User: The target is an AMP-binding enzyme family protein from Kangiella, possibly a single domain of it, and the binder is an antibody Fv.

Target: MTFPDVLNKLQTDDATMVELDIDPRLQAFEGHFDSFPIVPGVIQIQWALHFFQQIFHSESSAIAWRINKVTALKFQHVIAPHSKVNLHLSFDEAKCCLTFKFNNDEHTYSSGKLFLEKS

Starting design: VH: QVQLQQSGPRLVRPSQTLSLTCAISGDSITKIGNRWSWIRQSPSRGLEWLGRTFYNYKWYDDYAVSVKSRITVNPDTSRNQFTLQLNSVTPEDTALYYCARSGGDDPFFPYVFGYWGQGTLVTVSS VL: QSALTQPASVSGSPGQSITISCTGTSSNIGRLNFISWYQQHPDKAPKVLLYEVNKRASGVSSRFSGSKSGNTASLTISGLQAEDQADYHCSSVTGDRYVVFGGGTKLTVL

Modelled complex:
């Protein structure tokens, strides 16, 4: 499993929240040694871009987006298996800026801004 | 024109294994995003999702808690089909059994069943 | 996890509008937008009508519409026709990736 299953989706004009099932069978947990399995920060960014493409630009799914720049990146808590995690996405079309946040009722996990360009 | 064609015995004795097959045409069992489920229907329980199998570079399965100890859903890639095996059946397993596909072109919603088999009424009786 | 509750039966006359309810909890209806509706004619497999509360499946008439308020999802059929006589099932998803169905509603067109 490359990407987590979506358990819920709530959508407004420019923003969407998806609730993700952090299944322990996700590929994000492969290759960890005898340490605590976590979702790597680079994988969280890849998930944010993936769900952005699926939600905001479904007709554009054949067009690859590239990350030009990442700003305001924060990783505050590790995302562990068996959790349910909300991914908040908002996109500013004028700036081509995707803002993401991973959280739930217990924790804020990460946040950041991805400045995108079409390939 | 995705079609799901079911086959299998219609009478099973208590304590035996219920086994049904779902053959797929117009689609591939290994297509990423598709989920392949068994669902049953009875007057007392209505529609009841039993479990699924799916391919995402590996084979995964998910089973309903009520049957998890007795159920296996097996893919057969060479025949483009999947099977239900339900062990240790009782008369409470008497139902109309359906196979169904979910997912398709919407990878965010793998729980919408757009295609169904024709149904197989299975009776569990002595 | 939680059963979805539907009325056992609903009836209406041709040309009328009717509504079928599906009541659950905050976790499987109120906060959830992955709610679907299926139509089932006698001796036929169910056919998806609506998904994501109010999105119509391909080929489904605009007479079928969906909504949600609180912990209740609703299917509305406007301009009722004889061929709408069928069983109707709602479904949602639990947090454990399980699909749950309502008990079903028999619609009679008089």
């Amino acid at each position: 499993m490359t990407f987590p299953d979506v358990l819920n989706k709530l959508q407004t004009d420019d923003a969407t929240m998806v609730e993700l099932d952090i299944d322990p069978r996700l590929q994000a947990f492969e290759g960890h040694f005898d340490s605590f399995p976590i979702v790597p920060g680079v994988i969280q960014i890849q998930w944010a871009l993936h769900f952005f493409q699926q939600i905001f630009h479904s007709e554009s799914s054949a067009i690859a987006w590239r990350i030009n720049k990442v700003t305001a990146l924060k990783f505050q808590h590790v995302i562990a298996p068996h959790s349910k995690v909300n991914l908040h996405l908002s996109f500013d079309e004028a700036k081509c800026c995707l803002t993401f946040k991973f959280n739930n009722d217990e924790h804020t996990y990460s946040s950041g801004k991805l400045f995108l360009e079409k390939s | 024109q995705v079609q799901l064609q079911q086959s299998g015995p219609r009478l099973v004795r208590p304590s035996q294994t219920l086994s049904l097959t779902c053959a797929i045409s117009g689609d591939s069992i290994t297509k990423i995003g598709n989920r392949w489920s068994w669902i049953r229907q009875s007057p007392s329980r209505g529609l009841e999702w039993l479990g699924r199998t799916f391919y995402n570079y590996k084979w995964y399965d998910d089973y309903a808690v009520s049957v998890k100890s007795r159920i296996t859903v097996n893919p057969d890639t060479s025949r483009n089909q999947f099977t239900l095996q339900l062990n240790s059946v009782t008369p409470e397993d008497t139902a109309l059994y359906y196979c169904a596909r979910s997912g398709g072109d919407d990878p965010f919603f793998p729980y919408v069943f757009g295609y169904w088999g024709q149904g197989t009424l299975v009776t569990v009786s002595s | 996890q939680s059963a979805l509750t539907q009325p056992a039966s609903v009836s209406g006359s041709p040309g009328q509008s009717i509504t079928i309810s599906c009541t659950g909890t905050s976790s499987n209806i109120g906060r959830l937008n992955f709610i679907s509706w299926y139509q089932q004619h006698p001796d036929k497999a169910p056919k998806v009508l609506l998904y994501e509360v109010n999105k119509r499946a391909s080929g489904v008439s605009s007479r079928f519409s969906g909504s949600k308020s609180g912990n209740t999802a609703s299917l509305t059929i406007s301009g009722l026709q004889a061929e709408d006589q069928a069983d109707y099932h709602c479904s949602s998803v639990t947090g454990d990736r399980y699909v749950v169905f309502g008990g079903g509603t028999k619609l009679t067109v008089l």

Where does the antibody sit?

Model: It lies along the target's N-terminal stretch, which runs from a loop into a strand, and reaches neighbouring strands, loops and helices. All structures here are model-generated, and the binding effects are predicted from them rather than measured. Residues are numbered sequentially along each chain, not by an antibody scheme. Each step is compared with the parent, meaning the best design so far.

User: Is the variant with light-chain phenylalanine 34 to aspartate predicted to be the better binder?

Model: No, it is predicted to be far worse. In CDR-L1, Phe34 rests against target Val6, Leu7, Asn8 and Lys9, whereas the aspartate variant has no reliable binding pose. A short, charged side chain probably cannot cover this partly nonpolar stretch. Phe34 stays.

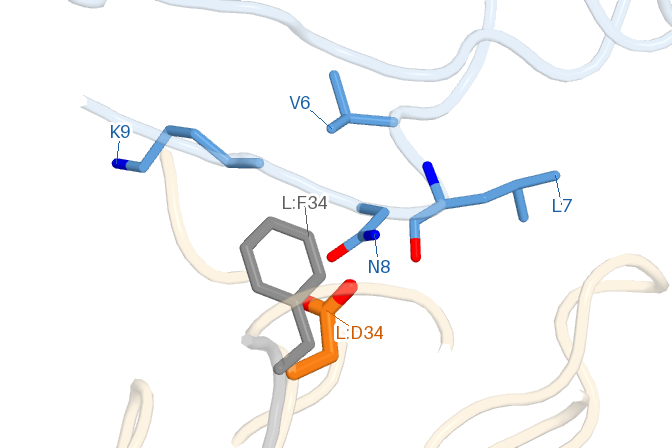
Light-chain phenylalanine 34 to aspartate, with the old side chain gray, the new one orange, and target Val6, Leu7, Asn8 and Lys9 blue. The close-ups each come from a single predicted structure, whose polar contacts are dashed; the text counts only contacts that most of the models share.

User: Would heavy-chain lysine 58 to tyrosine be expected to raise or lower binding?

Model: Lower it, most likely, and by a lot. Lys58 in CDR-H2 forms a salt bridge with target Glu30. With tyrosine, the antibody cannot be placed with confidence, plausibly because a neutral ring cannot supply that charge pairing. The parent is unchanged.

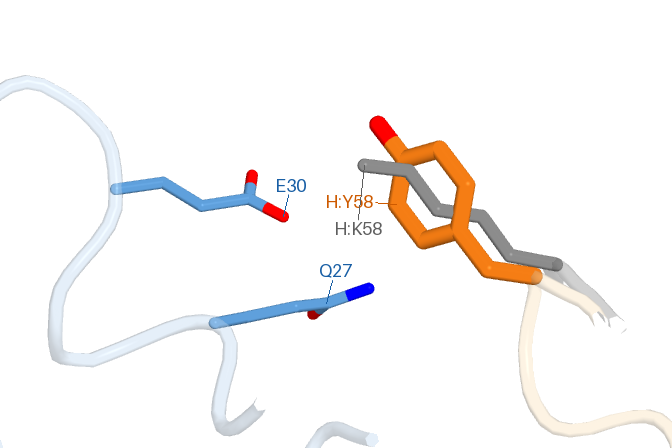
Heavy-chain lysine 58 to tyrosine, with target Gln27 and Glu30.

User: True or false: heavy-chain tyrosine 60 to tryptophan changes predicted binding very little.

Model: False; predicted binding deteriorates sharply. Tyr60 in CDR-H2 lies against target Met1 and Arg25 and hydrogen-bonds to the Met1 backbone. The tryptophan variant finds no convincing pose, perhaps because its double ring is too bulky for that space. Tyrosine is retained.

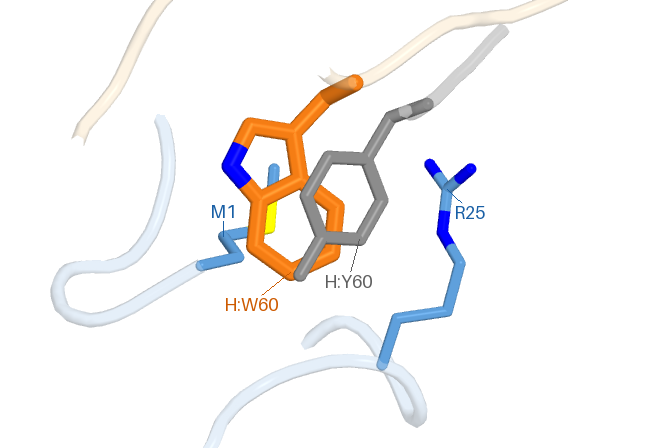
Heavy-chain tyrosine 60 to tryptophan, with target Met1 and Arg25.

User: What is the predicted consequence of light-chain phenylalanine 34 to tyrosine together with light-chain lysine 55 to glutamine?

Model: Decline, and a large one. In the parent, Phe34 covers target Val6 through Lys9, while Lys55 in CDR-L2 sits near the like charge of target Lys9. The variant has no dependable pose. Removing a repulsion ought to help, which casts suspicion on the added hydroxyl at position 34, but the two effects cannot be separated. Neither replacement is kept.

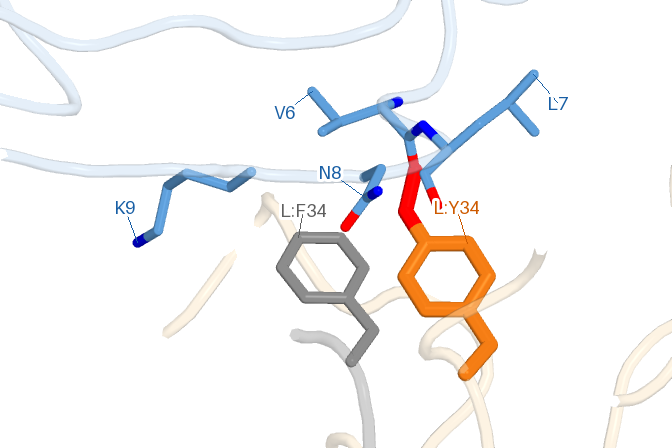
Light-chain phenylalanine 34 to tyrosine, with target Val6 through Lys9.

User: Does light-chain arginine 31 to lysine reduce the predicted affinity?

Model: Yes, the predicted affinity falls steeply. Arg31 in CDR-L1 hydrogen-bonds through its backbone to target Asn8, and with lysine the antibody's placement becomes uncertain. Lysine preserves both backbone and charge, so that contact does not explain the loss. Arg31 remains.

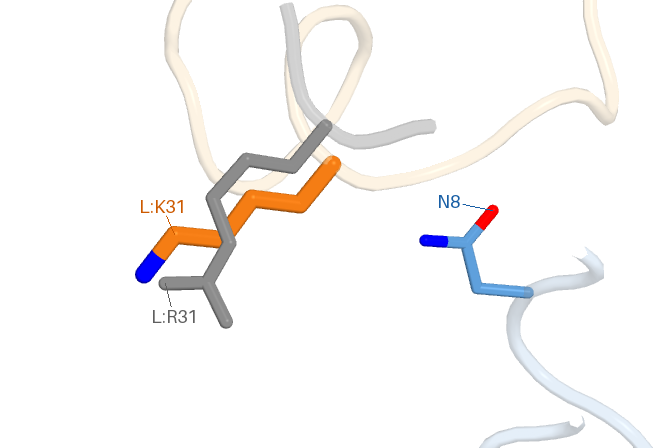
Light-chain arginine 31 to lysine, with target Asn8.

User: Is a variant combining light-chain arginine 31 to tyrosine and light-chain glycine 95 to asparagine predicted to bind better?

Model: No, it is predicted to bind much worse. Both parent residues use their backbones for hydrogen bonds, Arg31 to target Asn8 and Gly95, in CDR-L3, to target Lys84. No trustworthy pose emerges for the variant. The previous step suggests that losing arginine could be enough, though asparagine may contribute. Both replacements are dropped.

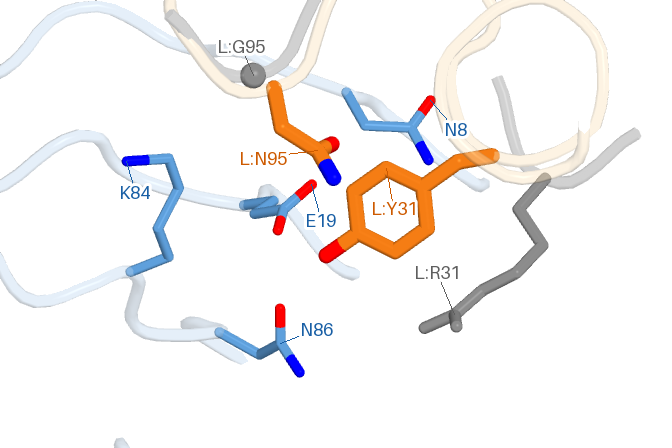
Light-chain arginine 31 to tyrosine and glycine 95 to asparagine, with target Asn8, Glu19, Lys84 and Asn86.

User: Would heavy-chain asparagine 56 to aspartate plus heavy-chain phenylalanine 109 to leucine be expected to raise or lower binding?

Model: Raise it, most likely, and substantially. Asn56 in CDR-H2 only grazes target Met1 and Thr2, whereas Asp56 settles against Met1 and hydrogen-bonds to both the backbone and side chain of Thr2. Heavy-chain Arg52 also gains a salt bridge with target Asp5. Position 109 in CDR-H3 makes no lasting target contact with either side chain.

A carboxylate is a strong hydrogen-bond acceptor, suited to threonine's hydroxyl and backbone amide. Still, leucine could be influencing the shape of CDR-H3, so the credit belongs to the pair. This variant becomes the parent.

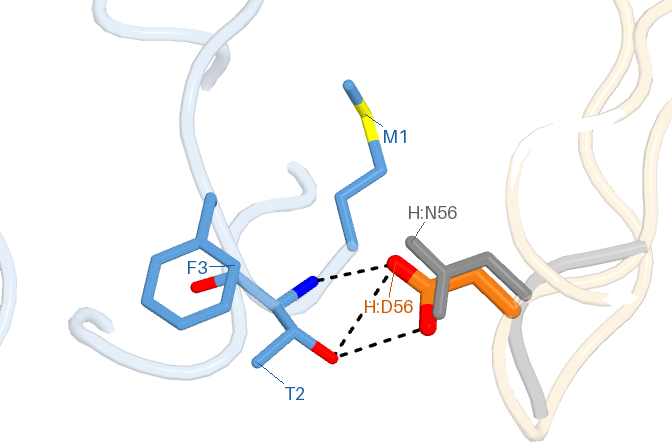
Heavy-chain asparagine 56 to aspartate, with target Met1, Thr2 and Phe3.

User: True or false: heavy-chain tyrosine 60 to phenylalanine with light-chain glycine 95 to glutamine changes predicted binding very little.

Model: True. Phe60 gives up the hydrogen bond to the target Met1 backbone but still lies against Met1 and Arg25. Gln95 loses glycine's hydrogen bond to target Lys84 and only brushes Leu7, Glu19 and Lys84. This suggests that the ring at position 60 matters more than its hydroxyl, unless the replacements offset each other. The parent stands.

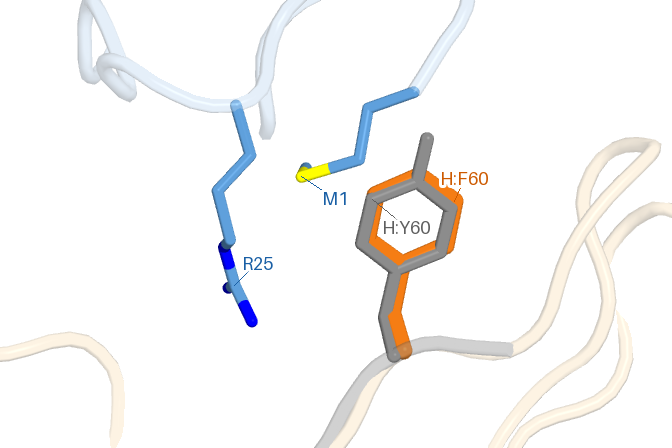
Heavy-chain tyrosine 60 to phenylalanine, with target Met1 and Arg25.

User: Describe the predicted binding consequence of heavy-chain proline 107 to isoleucine.

Model: None. Pro107 in CDR-H3 leans on Gln54 in a target helix. Isoleucine keeps that contact and also reaches target Phe51, but the extra nonpolar packing apparently adds little. Proline stays.

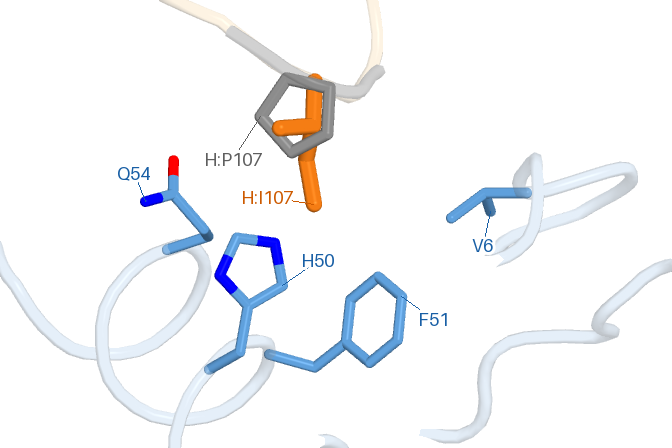
Heavy-chain proline 107 to isoleucine, with target Val6, His50, Phe51 and Gln54.

User: Does heavy-chain tyrosine 60 to arginine, paired with light-chain phenylalanine 34 to leucine, reduce the predicted affinity?

Model: Yes, a large reduction is predicted. Arg60 trades tyrosine's contacts with target Met1 and Arg25 for a hydrogen bond to the Arg25 backbone. Leu34 still touches target Val6, Leu7 and Asn8 but misses Lys9. Elsewhere, heavy-chain Tyr111 gains a hydrogen bond to target Asp5, and heavy-chain Phe108 leaves target Gln54. Lost aromatic packing is a likely cause, though either position could be responsible. Neither replacement goes forward.

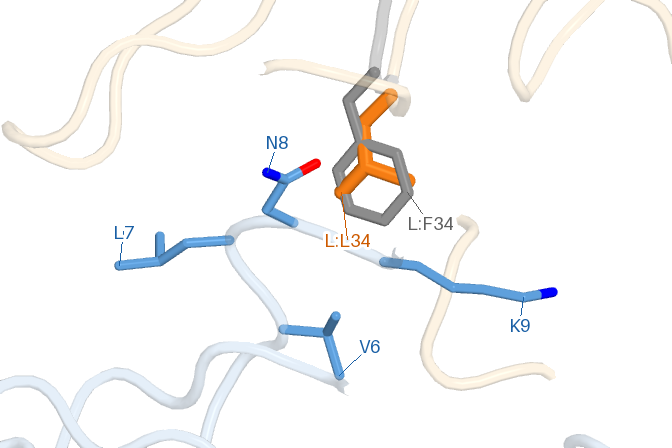
Light-chain phenylalanine 34 to leucine, with target Val6 through Lys9.

User: Is the variant with heavy-chain tyrosine 57 to methionine and light-chain leucine 32 to valine predicted to be the better binder?

Model: No, it is predicted to be comparable. Tyr57 in CDR-H2 skims target Thr2, while methionine rests on target Gln27. In CDR-L1, Leu32 sits against target Asn8, which the shorter valine hardly reaches. A small gain may cancel a small loss, and the parent is retained.

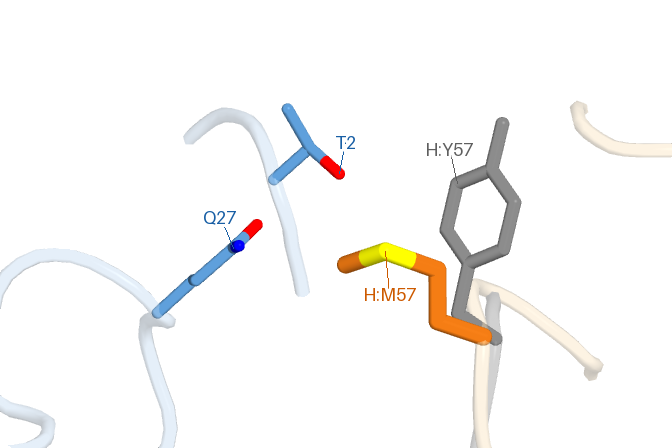
Heavy-chain tyrosine 57 to methionine, with target Thr2 and Gln27.

User: Would heavy-chain proline 107 to histidine be expected to raise or lower binding?

Model: Neither; binding is expected to stay about the same. Histidine loses proline's contact with target Gln54 and finds no consistent partner, while heavy-chain Phe108 loses its packing against target Lys9. Those contacts appear to contribute little here. Histidine is not adopted.

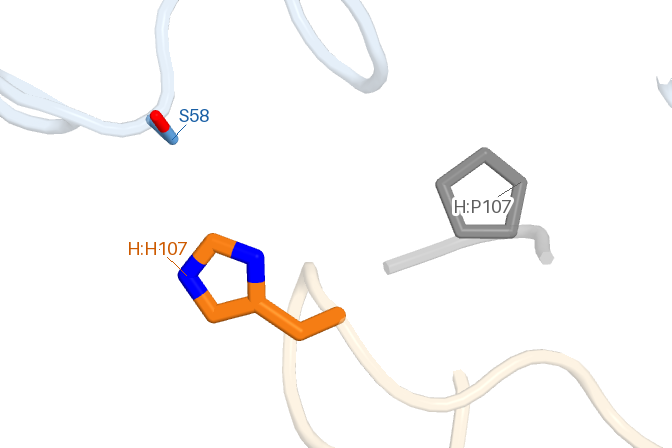
Heavy-chain proline 107 to histidine, with target Ser58.

User: True or false: heavy-chain proline 110 to leucine changes predicted binding very little.

Model: False; predicted binding improves. Pro110 in CDR-H3 has no persistent contact with the target, whereas leucine reaches target Asp5 and packs against it. The longer side chain may fill space beside the salt bridges that Asp5 makes with heavy-chain Arg35 and Arg52. Removing proline's backbone constraint could also help. This variant becomes the parent.

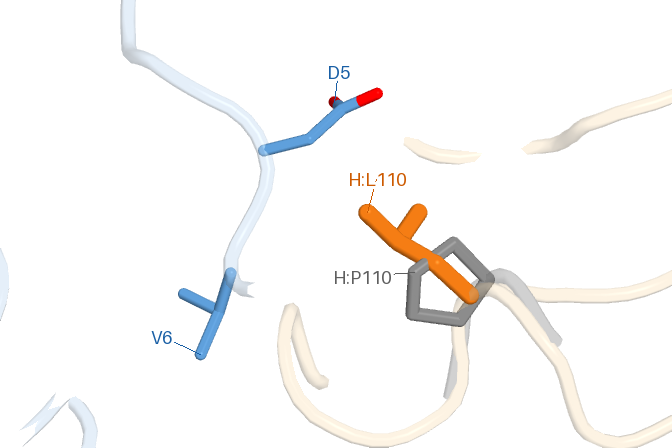
Heavy-chain proline 110 to leucine, with target Asp5 and Val6.

User: What is the predicted effect of heavy-chain proline 107 to glutamine?

Model: None. Where proline simply rests on target Gln54, glutamine hydrogen-bonds to target His50 and the Pro4 backbone, touches Phe51, and bonds to Gln54 through its own backbone. New hydrogen bonds also join the heavy-chain Asp105 backbone to target Gln54, and heavy-chain Tyr111 to the target Val6 backbone. Light-chain Arg97 meets target Leu7. The added bonds may only repay the cost of stripping water from polar groups. The parent keeps proline.

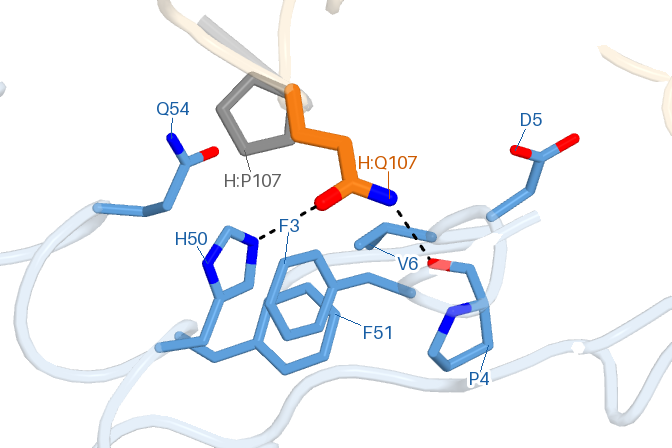
Heavy-chain proline 107 to glutamine, with target residues including Pro4, His50, Phe51 and Gln54.

User: Does heavy-chain isoleucine 29 to valine with heavy-chain proline 107 to isoleucine reduce the predicted affinity?

Model: No, the predicted affinity stays about level. Neither residue at position 29 in CDR-H1 steadily engages the target. Ile107 again adds target Phe51 to the Gln54 contact, while heavy-chain Phe108 slips off Gln54, so packing seems merely redistributed. Neither replacement is kept.

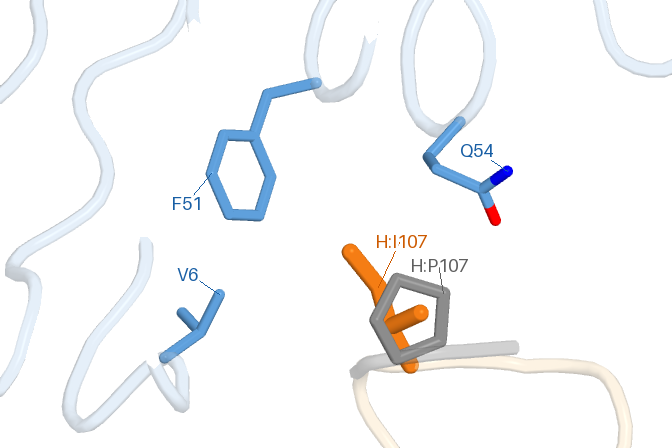
Heavy-chain proline 107 to isoleucine, with target Val6, Phe51 and Gln54.

User: Is heavy-chain proline 107 to isoleucine combined with light-chain alanine 57 to proline predicted to give a better binder?

Model: No, the prediction is comparable. Ile107 touches target Phe51 as well as proline's partner Gln54, and position 57 in CDR-L2 has no regular target contact before or after. Reaching Phe51 again seems to offer little, so the parent is unchanged.

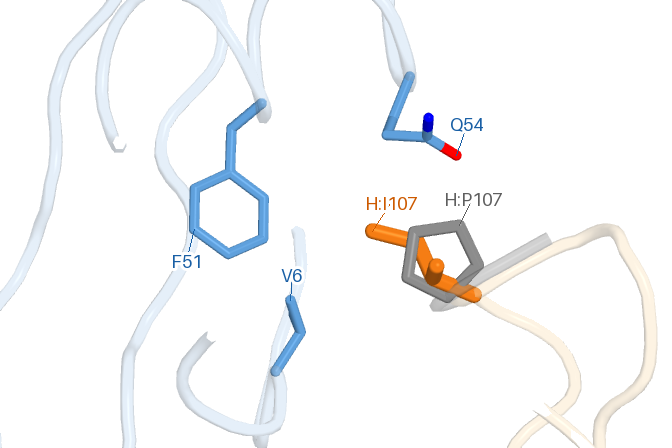
Heavy-chain proline 107 to isoleucine, with target Val6, Phe51 and Gln54.

User: Which design ranks best overall?

Model: The one with three heavy-chain replacements: asparagine 56 to aspartate, phenylalanine 109 to leucine and proline 110 to leucine. It is predicted to bind far better than the start, and its interface is modelled with confidence.

Final design: VH: QVQLQQSGPRLVRPSQTLSLTCAISGDSITKIGNRWSWIRQSPSRGLEWLGRTFYDYKWYDDYAVSVKSRITVNPDTSRNQFTLQLNSVTPEDTALYYCARSGGDDPFLLYVFGYWGQGTLVTVSS VL: QSALTQPASVSGSPGQSITISCTGTSSNIGRLNFISWYQQHPDKAPKVLLYEVNKRASGVSSRFSGSKSGNTASLTISGLQAEDQADYHCSSVTGDRYVVFGGGTKLTVL

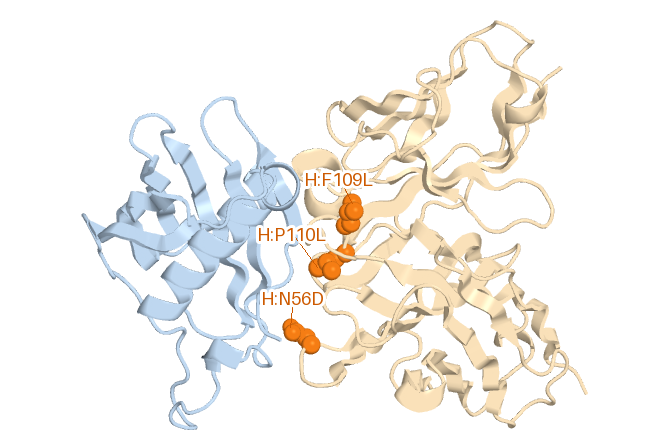
The whole final complex, with the target pale blue, the binder pale orange and the side chains that differ from the start as orange spheres.

User: What does this target want from a binder?

Model: The predictions favor close-fitting aromatic rings along its N-terminal stretch. That means phenylalanine at light-chain 34 over target Val6 through Lys9, and tyrosine, or probably phenylalanine, at heavy-chain 60 against target Met1 and Arg25. Heavy-chain Phe54 and Phe108 add packing, though no step varies them.

They also favor complementary polar partners, with heavy-chain Lys58 facing target Glu30, and heavy-chain Asp56, introduced together with Leu109, bonding to target Thr2. Light-chain 31 prefers arginine, which pairs with target Glu19 in the final model. Target Asp5 is best served by heavy-chain Leu110 alongside Arg35 and Arg52. Further salt bridges, untested by replacement, link heavy-chain Asp62 to target Arg25, light-chain Glu52 to target Lys9, and light-chain Arg97 to target Asp21 and Asp23.

The predictions argue against aspartate at light-chain 34, lysine at light-chain 31, tyrosine at heavy-chain 58 and tryptophan at heavy-chain 60. Tyrosine or leucine at light-chain 34 and arginine at heavy-chain 60 are suspect, on evidence from paired replacements only. Heavy-chain 107 tolerates varied side chains, but extra contacts there bring no predicted gain.